User: The target is the addiction module toxin RelE, from Gammaproteobacteria.

Target sequence: MRVIAKRTLRDFYQQAQFWDAKGPLEAWHVEALKAVWLTPHDIKAQICNASIVTDSLVVFNIAGNKYRLVVDVDYTRQAMFVKFVGTHAEYDKLTLKGK

Starting minibinder: SKRAQRRAFKKALEKLKKKFKKDPNDVKSLKKIVIRLMRIGSDLLDEEDKKIILNFIQSDDVEDRRGVVRIMENMGDML

The two are predicted to dock like this:
């Protein structure tokens, strides 16, 4: 499954304070590239701590609970779009403003 | 500049959405607009991403072409 944009992940962990996200995000990215997730169930079956927020929005925990990765998934075209990558605190602030 | 890129992308995206609504089967016109959008947003895409998007905008299935419109909307949100 394509991940757009790989550059968004790299820009995040190239910041000195977030360097420890590199290993976990690269491992996630390798797994996502190889995956053929046709439904949200397929994602949950492979990555059980993923949160299915809507029909297309999925939240992954990265480096335990330290970071959140939000993607918008197009299951038919087999592509996903990085909507957010950051700390759980930044994610919580974003969701409170968006509610 | 980033602001100029966002503005140019948004303008071309509205053209794509309008053209798709008017004539979703005019593949030649849709493809031209999509190529422009990919050029403006090229820093978000690798070559494999571009190939996949081109394949979908040229699909015989209008739902694949509609999926490209959604892809471009998502790219706009990233800029």
């Amino acid at each position: 499954m394509r991940v757009i944009a790989k550059r968004t992940l790299r820009d995040f962990y190239q910041q000195a304070q977030f360097w420890d996200a590199k290993g976990p995000l690269e491992a996630w990215h390798v797994e996502a590239l190889k995956a053929v997730w046709l439904t949200p169930h397929d994602i949950k079956a492979q990555i059980c701590n993923a949160s299915i927020v809507t029909d297309s929005l999925v939240v992954f925990n990265i480096a335990g609970n330290k970071y959140r990765l939000v993607v918008d998934v197009d299951y038919t075209r087999q592509a996903m779009f990085v909507k957010f990558v950051g700390t759980h605190a930044e994610y919580d602030k974003l969701t409170l403003k968006g509610k | 500049s980033k602001r100029a890129q966002r503005r140019a992308f948004k303008k071309a995206l509205e053209k794509l959405k309008k053209k798709f609504k008017k004539d979703p089967n005019d593949v030649k016109s849709l493809k031209k607009i999509v190529i422009r959008l990919m050029r403006i947003g090229s820093d978000l895409l690798d070559e494999e991403d571009k190939k996949i998007i081109l394949n979908f905008i040229q699909s015989d299935d209008v739902e694949d072409r509609r999926g490209v419109v959604r892809i471009m909307e998502n790219m706009g949100d990233m800029l």

Every binding outcome here is inferred from computed structures, and nothing is measured.

What does K50V do as a first step?

Reply: It brings a predicted gain and becomes the incumbent. Neither side chain at this helix 3 position steadily touches the target, so the effect seems indirect. The pose shifts: binder S42 gains a backbone hydrogen bond to target R7, and binder D46 switches its salt bridge from target R2 to R10.

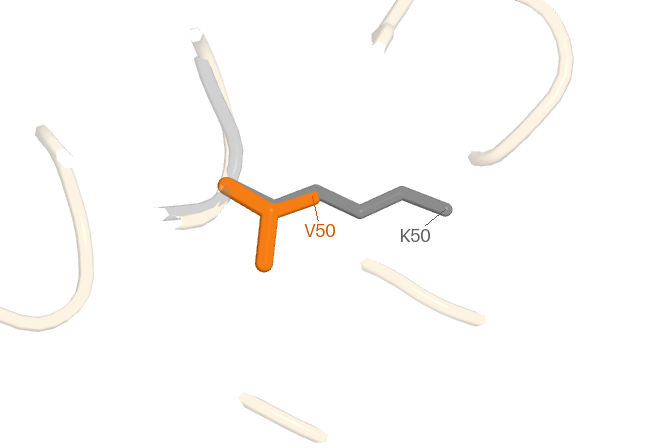
K50V, with the old binder laid onto the new pose and no target residue close enough to draw; close-ups show old side chains gray, new ones orange and target residues blue. In every panel, a dashed line is a polar contact in that particular model; the text counts only contacts that most of the models share.

User: What about M78V, in helix 4?

Reply: Predicted affinity falls sharply. Methionine rests against target F81 and K83, whereas the valine variant cannot be placed reliably on the target. A short, branched side chain probably lacks the reach.

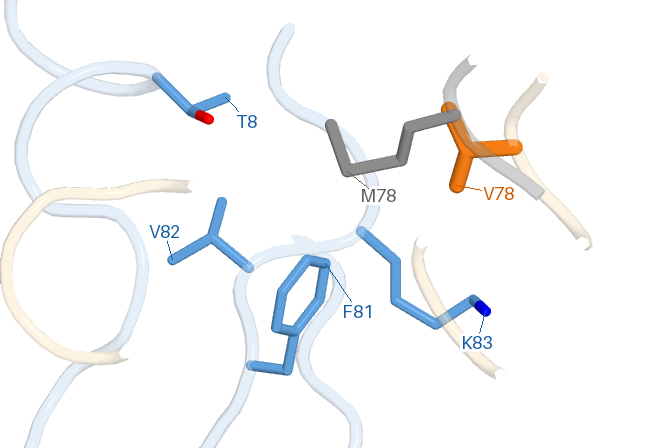
M78V laid onto the earlier pose, with target T8, F81, V82 and K83.

User: And D64M, in the same helix?

Reply: That is a large predicted loss. The aspartate only grazes target R77, yet with methionine the binding pose becomes uncertain. Negative charge near that arginine may matter even without close contact.

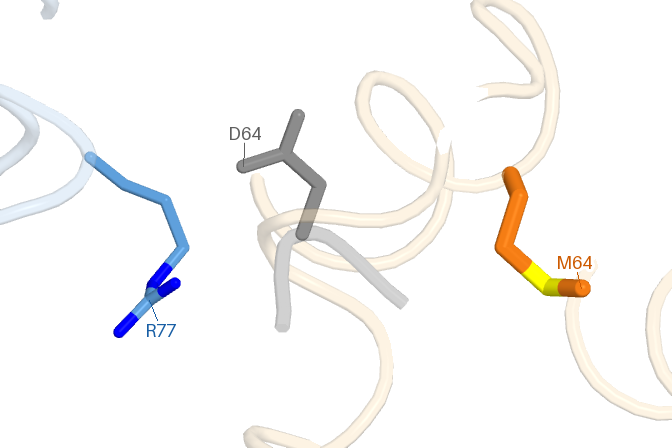
D64M laid onto the earlier pose, with target R77.

User: How does L45H fare?

Reply: It scores far below the incumbent. This leucine, in the loop between helices 2 and 3, just brushes target R7, and histidine leaves no dependable pose. So faint a contact does not explain the result.

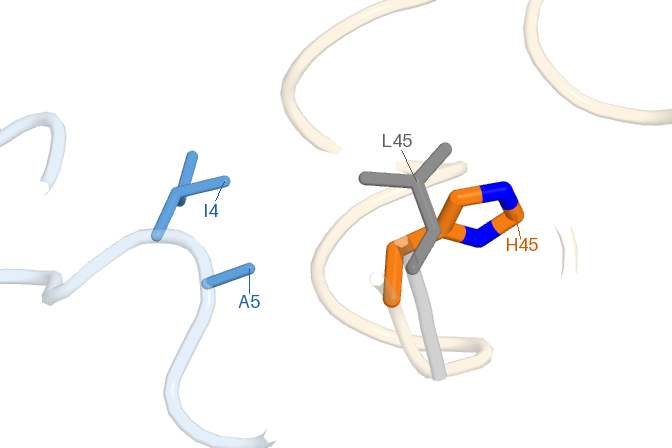
L45H with target I4 and A5.

User: What happens with N74I?

Reply: The substitution is predicted to weaken binding greatly. From helix 4, the asparagine hydrogen-bonds to target D72 and K83 and lies against F81. Isoleucine's side chain cannot form such bonds, which may be why no convincing complex emerges.

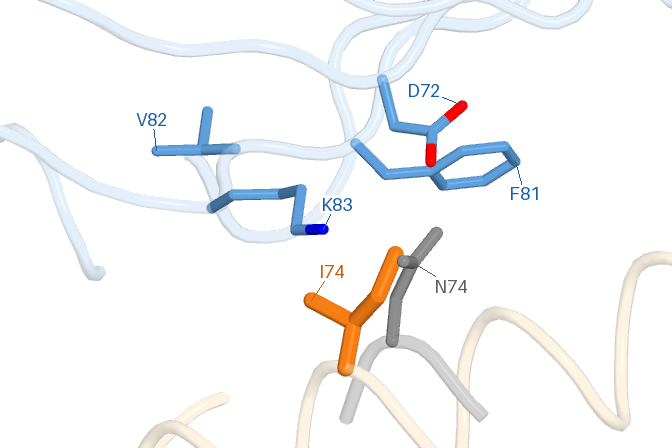
N74I with target D72, F81, V82 and K83.

User: What does M78T do?

Reply: Predicted affinity drops steeply, and the pose is unresolved. Threonine is short and branched like valine, so it too seems unable to replace methionine against target F81 and K83.

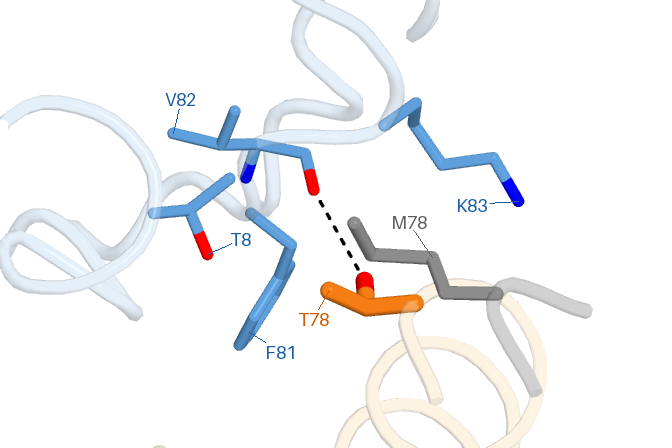
M78T with target T8, F81, V82 and K83.

User: And E48D, in helix 3?

Reply: It gives a large predicted gain and joins K50V in the incumbent. Glutamate only skims target K6, while the shorter aspartate forms a salt bridge with it, and binder D49 also settles against K6. Better placement of the same charge may outweigh a new drawback: binder R66 and R70 now lie near the like-charged target R77.

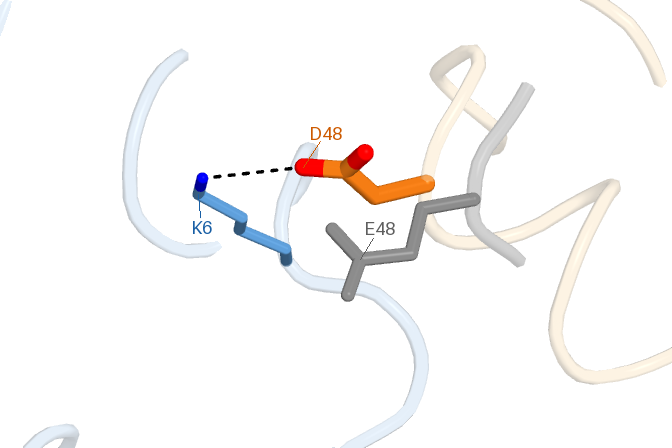
E48D with target K6.

User: What about F56W, further along that helix?

Reply: This scores above the incumbent and is carried forward. Phenylalanine touches target R2, R77 and A79; tryptophan keeps the latter two. Binder D49 gains a salt bridge to target R2, and binder D46 hydrogen-bonds to the backbone of target K6 and R7, though the bridge from binder D48 to K6 disappears. The larger ring may help by reseating its neighbors.

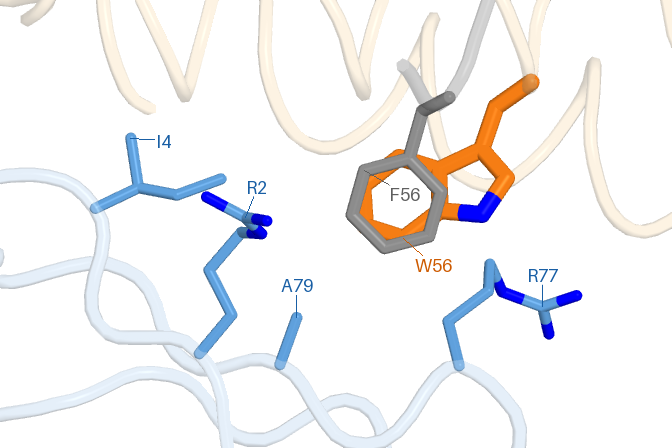
F56W with target R2, I4, R77 and A79.

User: How does K31A compare?

Reply: It is a large predicted loss. Neither residue at this helix 2 position has a lasting target contact, yet binder S42, L45 and D46 lose backbone hydrogen bonds to target K6 and R7. The contacts do not reveal how the effect travels there.

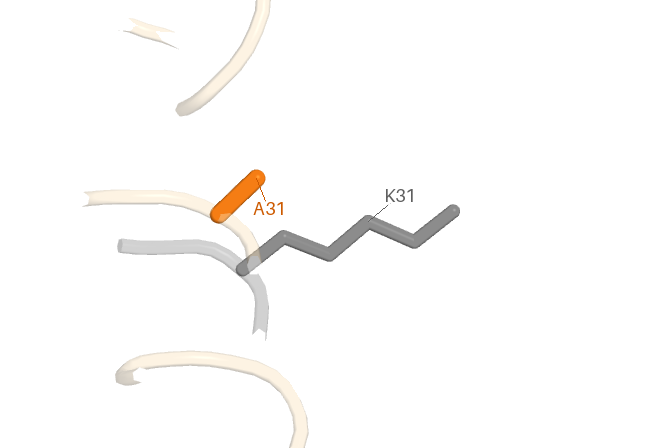
K31A, with no target residue close enough to draw.

User: What does D64S do?

Reply: Predicted affinity falls a long way. In the current incumbent, the aspartate forms a salt bridge with target R77; with serine, no reliable pose remains. Polar and nonpolar neutral replacements both lose, suggesting that the charge matters.

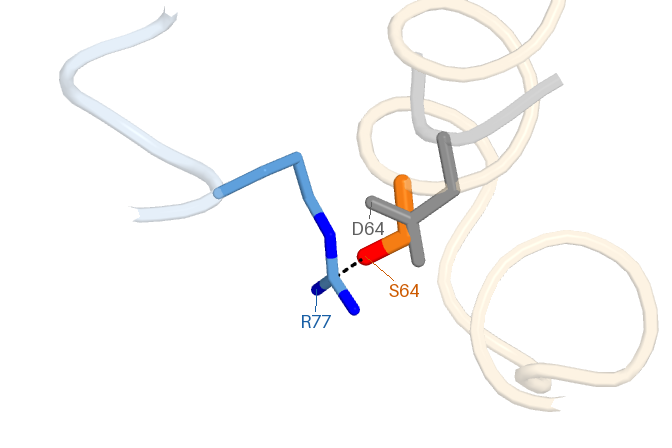
D64S with target R77.

User: And R70A, in helix 4?

Reply: The variant scores far below the incumbent. The arginine forms a salt bridge with target D72 and hydrogen-bonds to target S56 and the backbone of V73. Alanine offers neither charge nor side-chain donors, a likely reason the pose becomes uncertain.

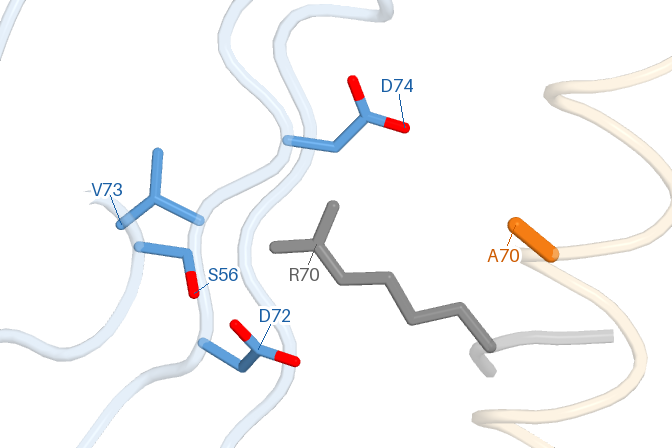
R70A with target S56, D72, V73 and D74.

User: What happens with D48I?

Reply: It is predicted to weaken binding markedly. Isoleucine leans on target R2, which aspartate only grazes, and binder L44 and L45 meet target A5 and I4. However, binder S42, L45 and D46 lose backbone hydrogen bonds to target K6 and R7. The added packing apparently cannot compensate.

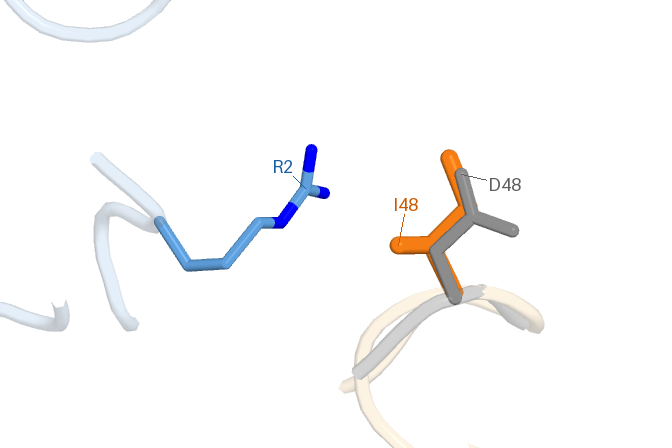
D48I with target R2, the old binder laid onto the new pose.

User: How about D77S, in helix 4?

Reply: A large predicted loss follows. The aspartate's salt bridge with target K83 gives way to a faint serine contact. Binder D46 gains a salt bridge to target K6, but the same loop-region hydrogen bonds vanish. The charge pair may help seat the whole binder.

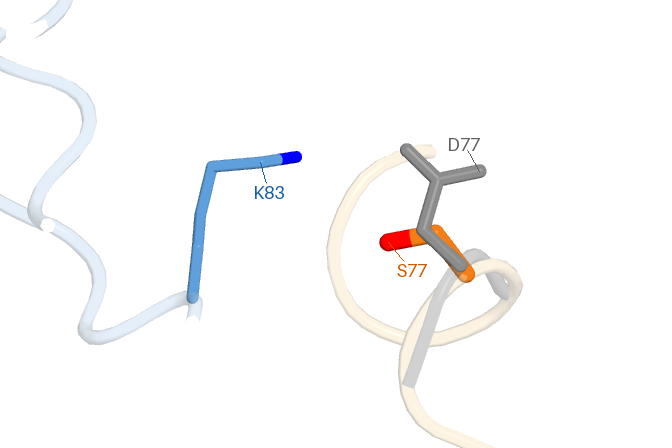
D77S with target K83.

User: What does M78K do?

Reply: Predicted affinity falls heavily. Lysine still reaches target F81 and hydrogen-bonds to the backbone of K83, but binder I71 leaves F81, and binder L45 loses its bond to target R7. Taken with valine and threonine, this suggests the position needs both length and nonpolar character.

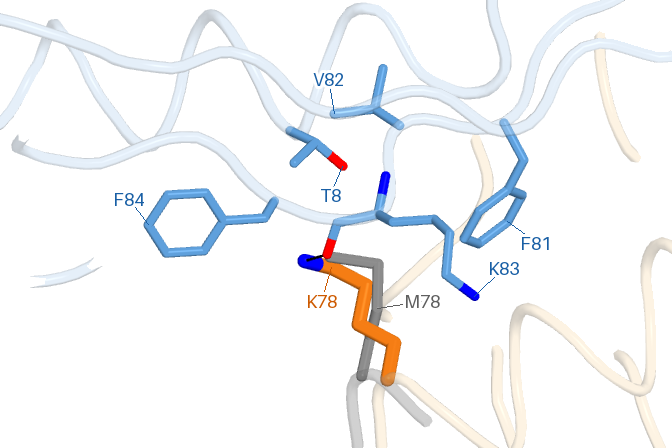
M78K with target T8, F81, V82, K83 and F84.

User: And D49N, in helix 3?

Reply: It scores far lower than the incumbent. The aspartate forms a salt bridge with target R2 and rests on I4, while the asparagine variant has no dependable pose. The two are nearly the same shape, so the missing charge is the likely cause.

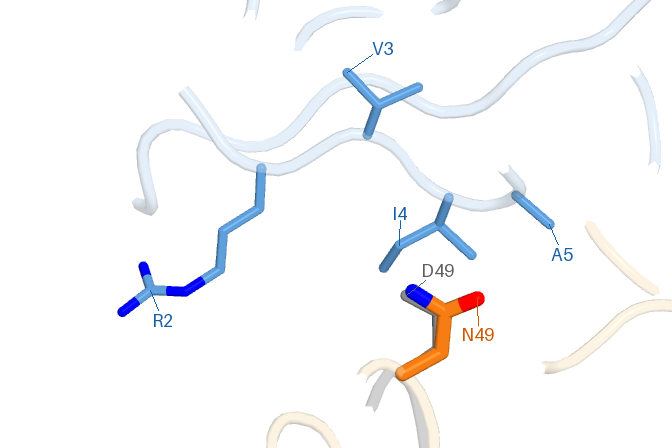
D49N with target R2, V3, I4 and A5.

User: How does W56L fare?

Reply: The result is a large predicted loss. Tryptophan lies against target R77 and A79, whereas leucine keeps no steady contact. Binder D48 regains its bridge to target K6, but binder D46 loses its bonds to the target backbone, and binder D49 its bridge to target R2. The order of tryptophan, phenylalanine, then leucine suggests that a broad aromatic face suits this spot.

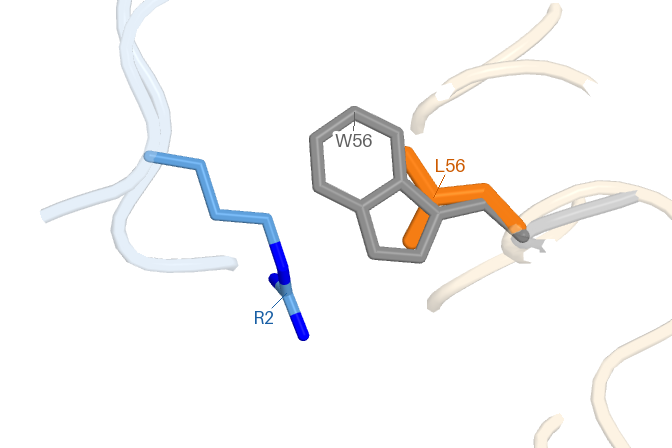
W56L with target R2, the old binder laid onto the new pose.

User: Which design is best overall?

Reply: E48D+K50V+F56W, which scores far above the start and has a confidently predicted interface.

Final sequence: SKRAQRRAFKKALEKLKKKFKKDPNDVKSLKKIVIRLMRIGSDLLDEDDVKIILNWIQSDDVEDRRGVVRIMENMGDML

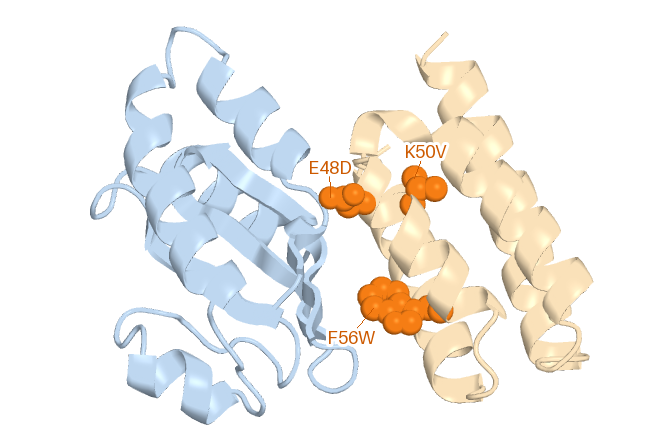
The final complex, target pale blue and binder pale orange, with side chains that differ from the start as orange spheres.

User: What does this target want from a binder?

Reply: The predictions favor matched charges and hydrogen bonds around some nonpolar packing. Binder D49, D64 and D77 supply acids for target R2, R77 and K83. Binder R70 and N74 supply a positive charge and an amide at target D72, with N74 also bonding to K83.

For packing, they favor a long nonpolar side chain at binder 78, joining I71 and M75 on target F81, and a large aromatic at binder 56 against target R77 and A79. Aspartate does best of the residues tried at binder 48, and valine beats lysine at 50, though neither makes a firm contact in the final complex.

The modelled results argue against neutralizing the paired charges, replacing N74 with a hydrophobe, shortening or charging M78, or shrinking W56. They also favor preserving the backbone hydrogen bonds between binder S42, D43, L45 and D46 and target K6 and R7, several of which disappear in losing variants, even when the substitution lies outside the interface, as K31A does.